Engineer: The starting design is a 126-residue nanobody against glycine cleavage system protein H from Chloroflexota, or possibly one domain of it.

Target: MSNIQEFKIGADYYTIPADRFYGREDHMWALYDHATGNVTIGMDALGLAALGDLAYVSLQPVGTTVSRGETLGTLEAAKMTGDLTSPISGEIVERNDLTIRNPALVNEETYTNGWLVIIKPSDWESESKQLVSTDELPVWVESELTRYRQQGWID

Starting design: EVQLVESGGGLVQAGDSLRLSCTASGRTFNIYSMAWFRQAPGKEREFVSVIRWSSGSTDYADSVRGRFSISADSAKNTVYLQMNSLKPEDTAVYYCAVIRIYYDDDGYYIIVELHWGQGTQVTVSS

Modelled complex:
Amino acid sequence: MSNIQEFKIGADYYTIPADRFYGREDHMWALYDHATGNVTIGMDALGLAALGDLAYVSLQPVGTTVSRGETLGTLEAAKMTGDLTSPISGEIVERNDLTIRNPALVNEETYTNGWLVIIKPSDWESESKQLVSTDELPVWVESELTRYRQQGWID
Amino acid sequence: EVQLVESGGGLVQAGDSLRLSCTASGRTFNIYSMAWFRQAPGKEREFVSVIRWSSGSTDYADSVRGRFSISADSAKNTVYLQMNSLKPEDTAVYYCAVIRIYYDDDGYYIIVELHWGQGTQVTVSS
Repeated sequence: MSNIQEFKIGADYYTIPADRFYGREDHMWALYDHATGNVTIGMDALGLAALGDLAYVSLQPVGTTVSRGETLGTLEAAKMTGDLTSPISGEIVERNDLTIRNPALVNEETYTNGWLVIIKPSDWESESKQLVSTDELPVWVESELTRYRQQGWID
Repeated sequence: EVQLVESGGGLVQAGDSLRLSCTASGRTFNIYSMAWFRQAPGKEREFVSVIRWSSGSTDYADSVRGRFSISADSAKNTVYLQMNSLKPEDTAVYYCAVIRIYYDDDGYYIIVELHWGQGTQVTVSS
């Protein structure tokens, strides 16, 4: 398959991975690993487009337990500062030190090398039902793009 | 490819009405929504209105809500913008847009395509 990983918002074409779940409001993606039962977490392209270039990322240490909606860490970006919100509950079992050392990796490769943490989920079965599933993606993406354009957060 | 043809622009006086139309041709499968944007001189392009193809649901920018009405004729792949009670602030080039959303062949990605028309000038004199 040719590389269709152009994830810039505001271009004529966008590609959104359909292999993972998405937080409806926080724009954090969650990719379940069937081999380990763990979940990789990162930011989706729409959330990043609204923030702009990341200058700083701080992540909670490995071993931290978070509930859905609680902070995984903080960021500083061109347009704002804010919290990284967990889309699920569980224990942080790994964090991506490359993104801490080079926050631009998040902007450049958010769906691949720009992941943030890996969580051992406490209740994946129940909590994944609160996320945007593959079947809902077209409706959700259109709605969020429209909303973001109405607010002037993206082009 | 999708081609979009806008028409209906012109010069009018404040308080007048205009009706814009936009017809999509070519690759028109998987149209999810059609929208109007506008760009005034020296300003960024801004959202005006959208209509969702299958549901018929609509939305409007606050600046035009109550004065503009979007509608569609799906048999003709055509969207309309009825603009009433026009103000000098509505002066802009109005662009039609088509949003196509579909899964790639393998189902691994959602593809979102945004296609723009050439625009039609609307000028409202005071």

How does it sit?

Analyst: All structures and binding effects here are computed, not measured, and numbering is sequential along each chain. CDR3 lies alongside a target strand: binder Tyr108, Ile110, Val112 and Leu114 form backbone hydrogen bonds with target Ala18, Ile16, Tyr14 and Asp12, respectively. The nanobody also covers a target helix, where Glu142 meets binder Tyr32, Ser33, Arg52 and Ile101. Framework Phe37 and Phe47 rest farther along that helix.

Engineer: The first step changes tyrosine 109 to phenylalanine, isoleucine 110 to leucine and leucine 114 to glutamate, all in CDR3. What happens?

Analyst: Predicted binding is much weaker. Originally, Tyr109 lies against target Ile16 and Pro17, Ile110 reaches target Leu137 and Pro138, and Leu114 pairs with the strand. The variant has no reliable placement, so the contacts cannot identify a cause. The start remains the working design.

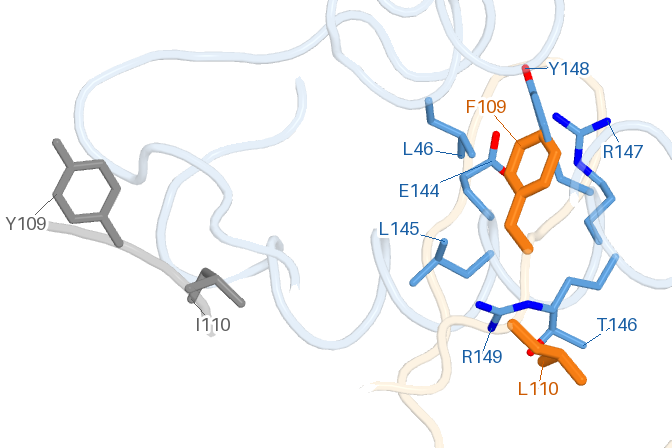
Leu110 and Phe109 overlaid on the earlier pose, with target Leu145 and Arg149 drawn; old side chains are gray, new ones orange and target residues blue. Only one of the repeated predictions is pictured each time, with dashes for its possible hydrogen bonds; the text counts only contacts that most of the models share.

Engineer: What about tyrosine 109 to tryptophan with leucine 114 to isoleucine?

Analyst: This is expected to be a far weaker binder, and its position is uncertain. Tryptophan puts a larger ring where tyrosine meets target Pro17, while isoleucine branches close to the backbone that bonds to target Asp12. Either might disturb the fit.

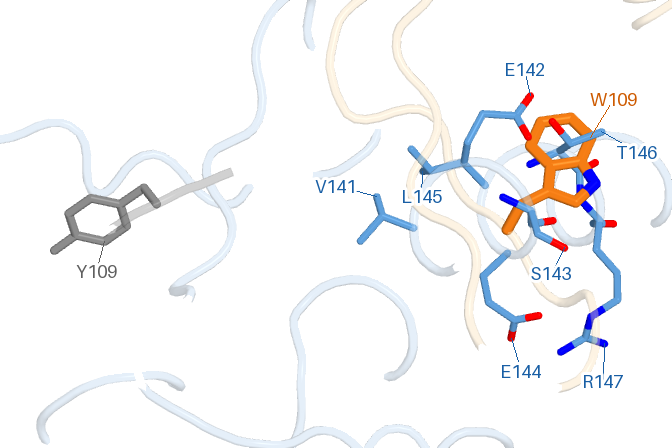
Tyrosine 109 to tryptophan, overlaid on the earlier pose, with target Val141, Glu142 and Leu145.

Engineer: And tyrosine 32 to arginine in CDR1, plus tyrosine 108 to phenylalanine and tyrosine 109 to lysine?

Analyst: Predicted binding is weaker, and the nanobody docks differently. Arg32 holds no steady contact, whereas tyrosine covers target Pro138, Val139 and Glu142. Phe108 leaves target Ala18 for Tyr14, Ala49, Leu145 and Ile154. Lys109 now rests on target Tyr13 and pairs with the backbone of Tyr14, suggesting that the original strand alignment is lost.

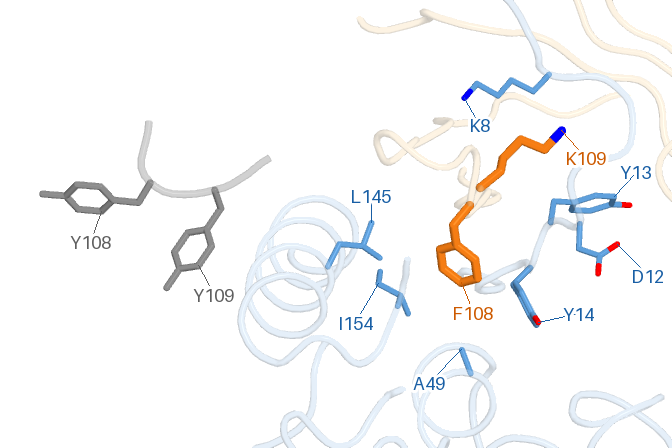
Lys109 and Phe108, with the old binder overlaid on the new pose, and target Tyr13, Tyr14, Ala49, Leu145 and Ile154.

Engineer: Next come isoleucine 101 to threonine, tyrosine 103 to leucine and tyrosine 108 to aspartate.

Analyst: The set is predicted to be very harmful, leaving no dependable pose. In the working design, Ile101 and Tyr103 both cover target Pro138, and Tyr103 hydrogen-bonds to the backbone of target Thr134. Threonine offers less nonpolar surface and leucine has no hydroxyl, which may matter, though the new charge at 108 could too.

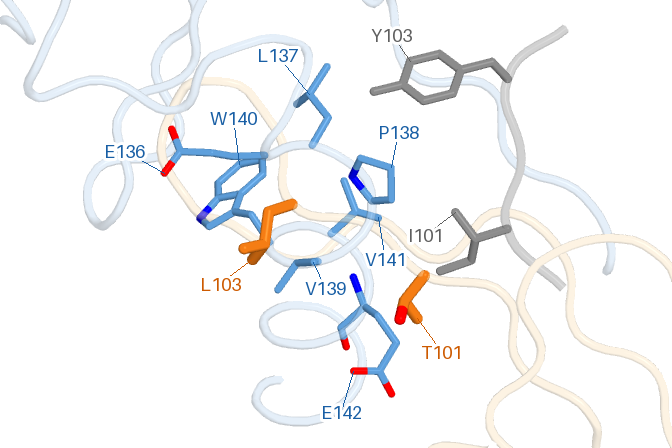
Leu103 and Thr101 overlaid on the earlier pose, with target Leu137, Pro138 and Glu142.

Engineer: How do tyrosine 103 to aspartate, aspartate 104 to threonine and glutamate 113 to phenylalanine fare?

Analyst: Predicted binding is far weaker. Binder Asp104 has no steady contact to lose, but Glu113 leans on target Tyr13, and a short, charged aspartate seems a poor replacement for the ring over target Pro138. With no settled arrangement to inspect, that is only an inference.

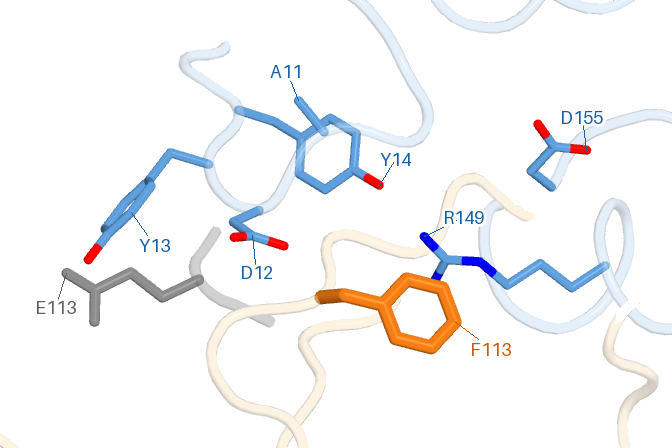
Glutamate 113 to phenylalanine, overlaid on the earlier pose, with target Asp12, Tyr13 and Tyr14.

Engineer: Take serine 33 to proline, aspartate 59 to glutamine in CDR2, and isoleucine 110 to proline.

Analyst: The result is expected to be a much weaker binder, without a credible pose. Proline lacks a backbone NH, so at 110 it probably spoils the pairing with target Ile16. At 33 it removes the hydroxyl available to target Glu142. The original Asp59 only grazes target Gln150.

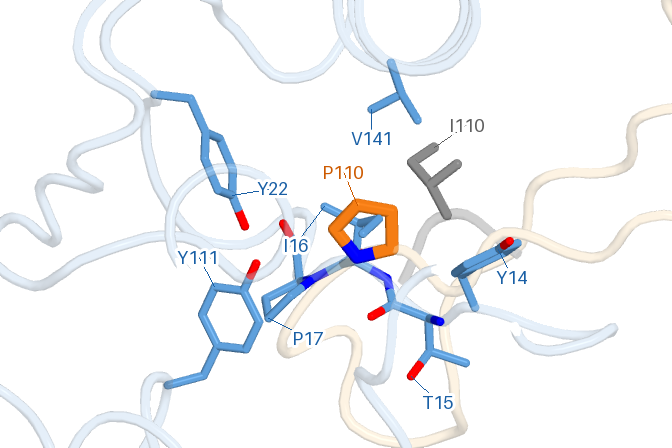
Isoleucine 110 to proline, overlaid on the earlier pose, with target Thr15, Ile16 and Pro17.

Engineer: What follows from arginine 100 to valine with isoleucine 101 to serine?

Analyst: Predicted binding is again much weaker, and the placement is unresolved. Serine is too small to reproduce Ile101's packing on target Pro138 and Glu142. Binder Arg100 has no lasting contact with the target, but it might help shape CDR3.

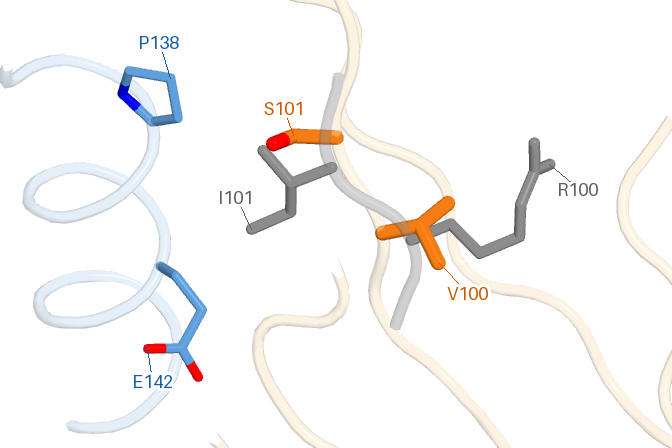
Isoleucine 101 to serine and arginine 100 to valine, with target Pro138 and Glu142.

Engineer: Now valine 50 to alanine in CDR2, tyrosine 103 to leucine and tyrosine 109 to arginine?

Analyst: Together they are predicted to be severely harmful. Val50 only brushes target Glu142 and Thr146, while the tyrosines lie against target Pro138 and Pro17. Aromatic faces often pack well on proline, so losing both is a plausible cause, but no trustworthy pose emerges to confirm it.

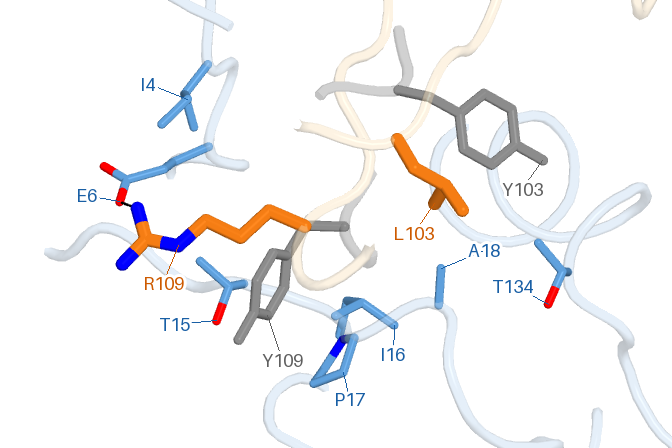
Tyrosine 109 to arginine and tyrosine 103 to leucine, with target Ile16, Pro17, Ala18 and Thr134.

Engineer: What about tyrosine 32 to serine and serine 33 to arginine?

Analyst: The pair is predicted to be harmless, with no clear gain. Ser32 trades the ring's packing for a hydrogen bond to target Glu142. Arg33 forms a salt bridge with that glutamate and hydrogen-bonds to its backbone and to target Thr146. However, the pose shifts, and binder Arg52 loses its own bridge and approaches the like-charged target Arg149. The gains and losses seem to cancel, and the start stays the working design.

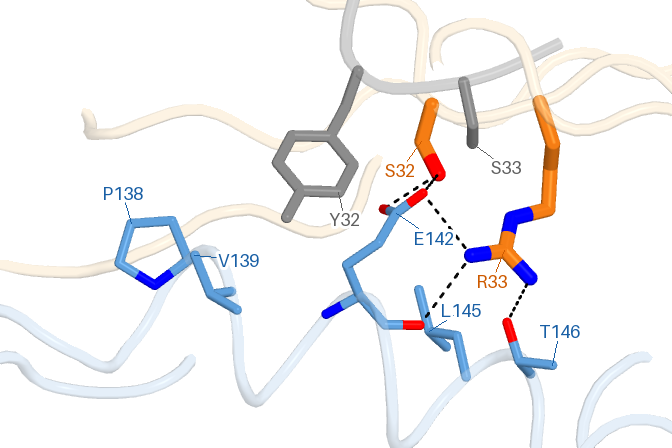
Serine 33 to arginine and tyrosine 32 to serine, with target Pro138, Glu142 and Thr146.

Engineer: Then arginine 52 to threonine, tyrosine 103 to aspartate and leucine 114 to glutamate?

Analyst: Predicted binding is far weaker, with no convincing docking. Threonine cannot replace Arg52's salt bridge to target Glu142, and the ring over target Pro138 goes too. Those losses could explain it, but the effect of changing 114, opposite target Asp12, cannot be separated out.

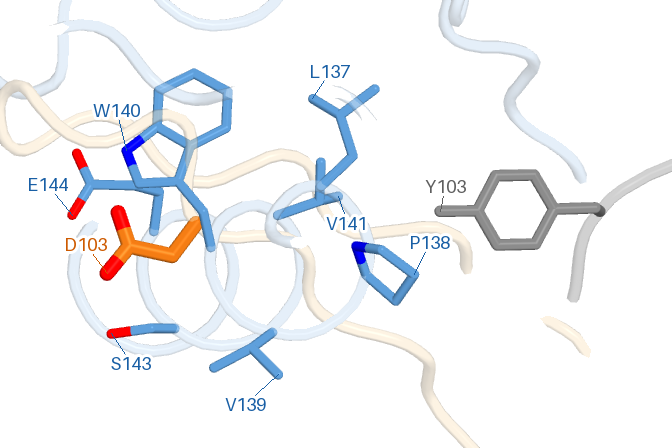
Tyrosine 103 to aspartate, overlaid on the earlier pose, with target Leu137, Pro138 and Val139.

Engineer: And tyrosine 109 to leucine with valine 112 to tryptophan?

Analyst: This is expected to be a much weaker binder whose pose is in doubt. Val112 fits against target Tyr14 and Val141, where strand meets helix, and tryptophan may be too bulky there. Leucine also removes the ring beside target Pro17.

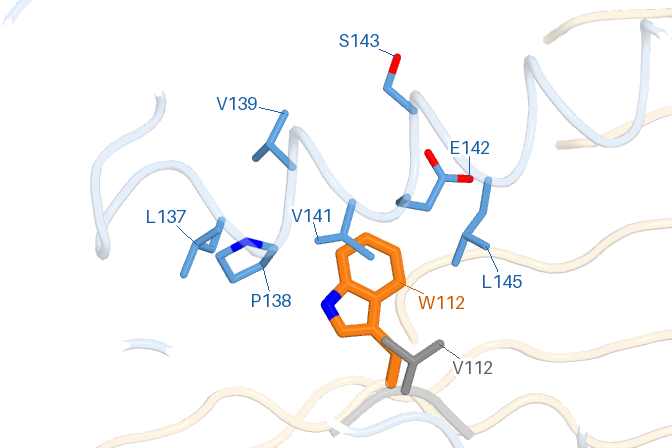
Valine 112 to tryptophan, overlaid on the earlier pose, with target Leu137, Val141 and Leu145.

Engineer: What do tyrosine 109 to phenylalanine and isoleucine 110 to leucine do as a pair?

Analyst: Predicted binding is stronger, and this becomes the working design. Phe109 stays on target Pro17 and exchanges Ile16 for Met1 and Thr15. Leu110 keeps its backbone bond and packing while also reaching target Val141, perhaps filling that hydrophobic patch better. Binder His115 now meets target Tyr13, and binder Trp116 extends the backbone pairing to target Gly10. The first step differs only by Glu114, so that substitution appears unfavorable in that setting.

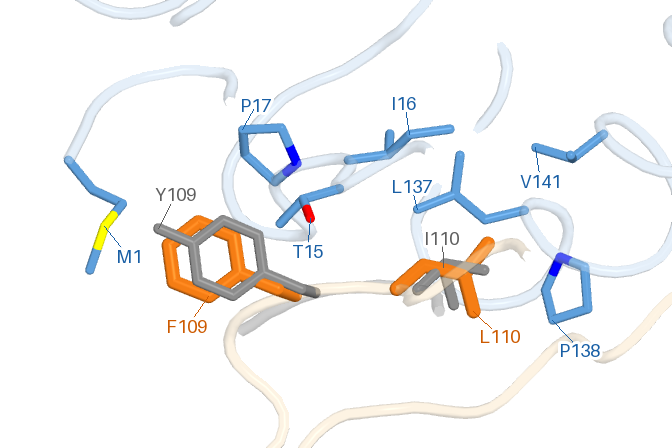
Isoleucine 110 to leucine and tyrosine 109 to phenylalanine, with target Thr15, Pro17, Leu137, Pro138 and Val141.

Engineer: From there, leucine 110 to valine and histidine 115 to serine?

Analyst: These are predicted to be very harmful, and no firm pose remains. Both shrink a packing side chain. Valine may fall short of target Leu137, Pro138 and Val141, while serine lacks the ring that rests on target Ala11 and Tyr13.

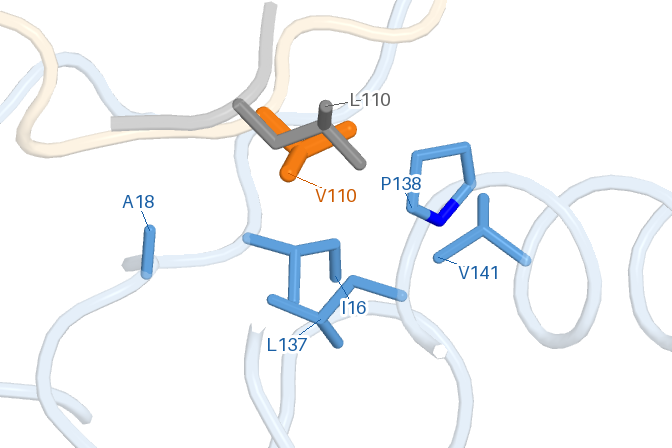
Leucine 110 to valine, with target Ile16, Leu137, Pro138 and Val141.

Engineer: How about serine 33 to leucine with isoleucine 99 to leucine in CDR3?

Analyst: Predicted binding is much weaker. Leu33 presses on target Glu142 in place of a hydrogen bond, and Leu99 only skims Glu142 and Leu145, where isoleucine packs against the glutamate. The pose shifts, drawing binder Phe47 off target Thr146 and binder His115 off target Ala11 and Tyr13. A changed fit around Glu142 may thus loosen distant contacts.

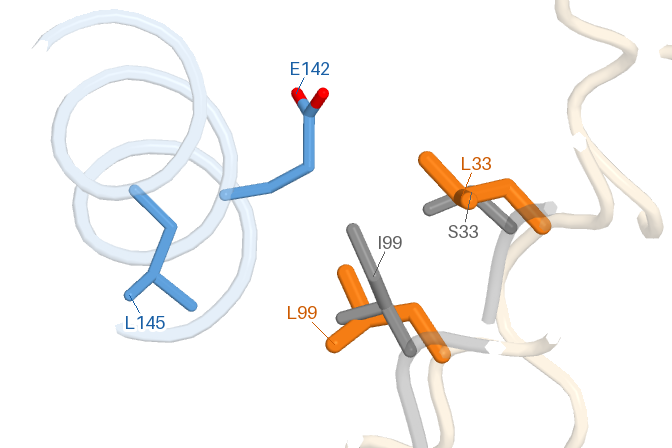
Isoleucine 99 to leucine and serine 33 to leucine, with target Glu142 and Leu145.

Engineer: Next, serine 33 to threonine and tyrosine 103 to threonine?

Analyst: The variant is expected to be a far weaker binder and cannot be placed reliably. Thr33 retains a hydroxyl for target Glu142, although it adds a branch. Thr103 probably cannot span target Thr134 and Pro138 as tyrosine does, making it the likelier cause.

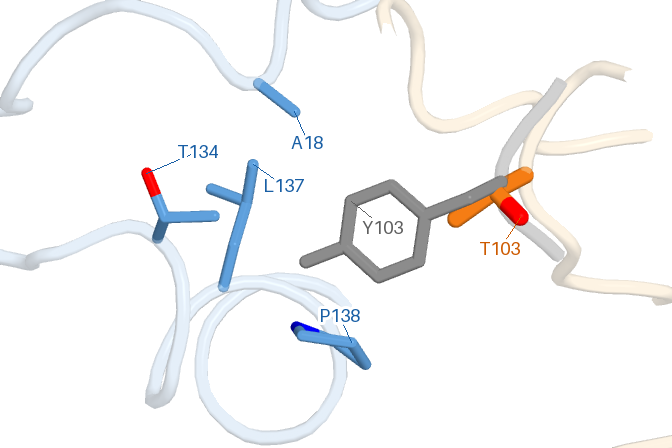
Tyrosine 103 to threonine, with target Ala18, Thr134 and Pro138.

Engineer: And serine 33 to alanine, tyrosine 108 to leucine and leucine 114 to glutamate?

Analyst: Predicted binding is stronger, so all three carry forward. Ala33 gives up the hydrogen bond to target Glu142, and Leu108 preserves the backbone bond to target Ala18. Glu114 still pairs with target Asp12 despite their like charges, packs on target Tyr14 and forms a salt bridge with target Arg149. Binder Arg52 and Asp59 gain packing on the helix, while Val112 loses target Val141 and His115 loses target Tyr13. The bridge may help, but no substitution is isolated, and the contacts do not explain why Glu114 fares so differently in the first step.

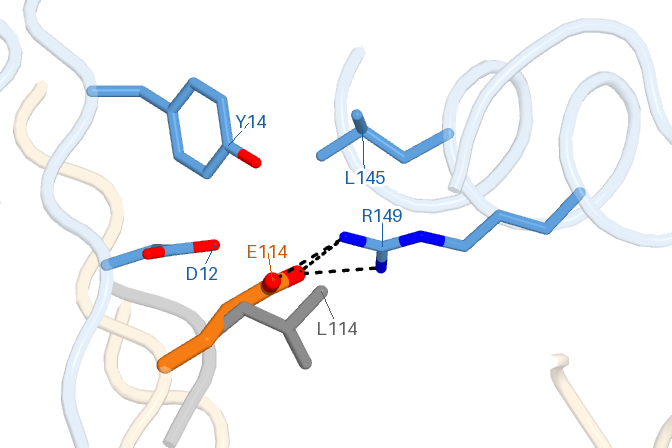
Leucine 114 to glutamate, with target Asp12, Tyr14, Leu145 and Arg149.

Engineer: Which design is best overall?

Analyst: This one, carrying Ala33, Leu108, Phe109, Leu110 and Glu114. Its predicted binding is far stronger than the start's, and its interface is confidently modelled.

Final design: EVQLVESGGGLVQAGDSLRLSCTASGRTFNIYAMAWFRQAPGKEREFVSVIRWSSGSTDYADSVRGRFSISADSAKNTVYLQMNSLKPEDTAVYYCAVIRIYYDDDGLFLIVEEHWGQGTQVTVSS

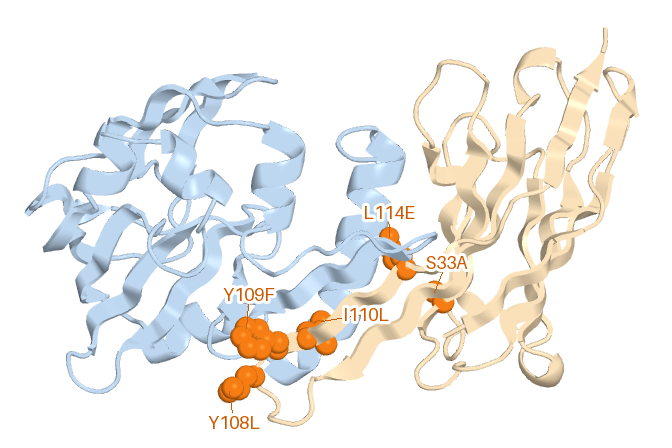
The final complex, with the target pale blue, the binder pale orange and side chains differing from the start as orange spheres.

Engineer: So what does this target want from a binder?

Analyst: The predictions favor a CDR3 strand that pairs through binder positions 108, 110, 112, 114 and 116 with the target backbone from Ala18 to Gly10. Along it, they favor phenylalanine at 109 over target Pro17, leucine at 110 against target Leu137, Pro138 and Val141, and a compact valine at 112. Glutamate at 114 can reach target Arg149, but is favored only alongside Ala33 and Leu108.

On the helix, they favor keeping binder Ile101 and Tyr103 over target Pro138, Tyr32 and a positive Arg52 at target Glu142, and the framework phenylalanines near target Arg149. Position 33 can be small and needs no hydrogen bond.

They argue against proline in the pairing strand, tryptophan at 109 or 112, smaller side chains at 101 or 110, and losing the ring at 103. Each warning comes from combined substitutions, so its individual cost remains uncertain.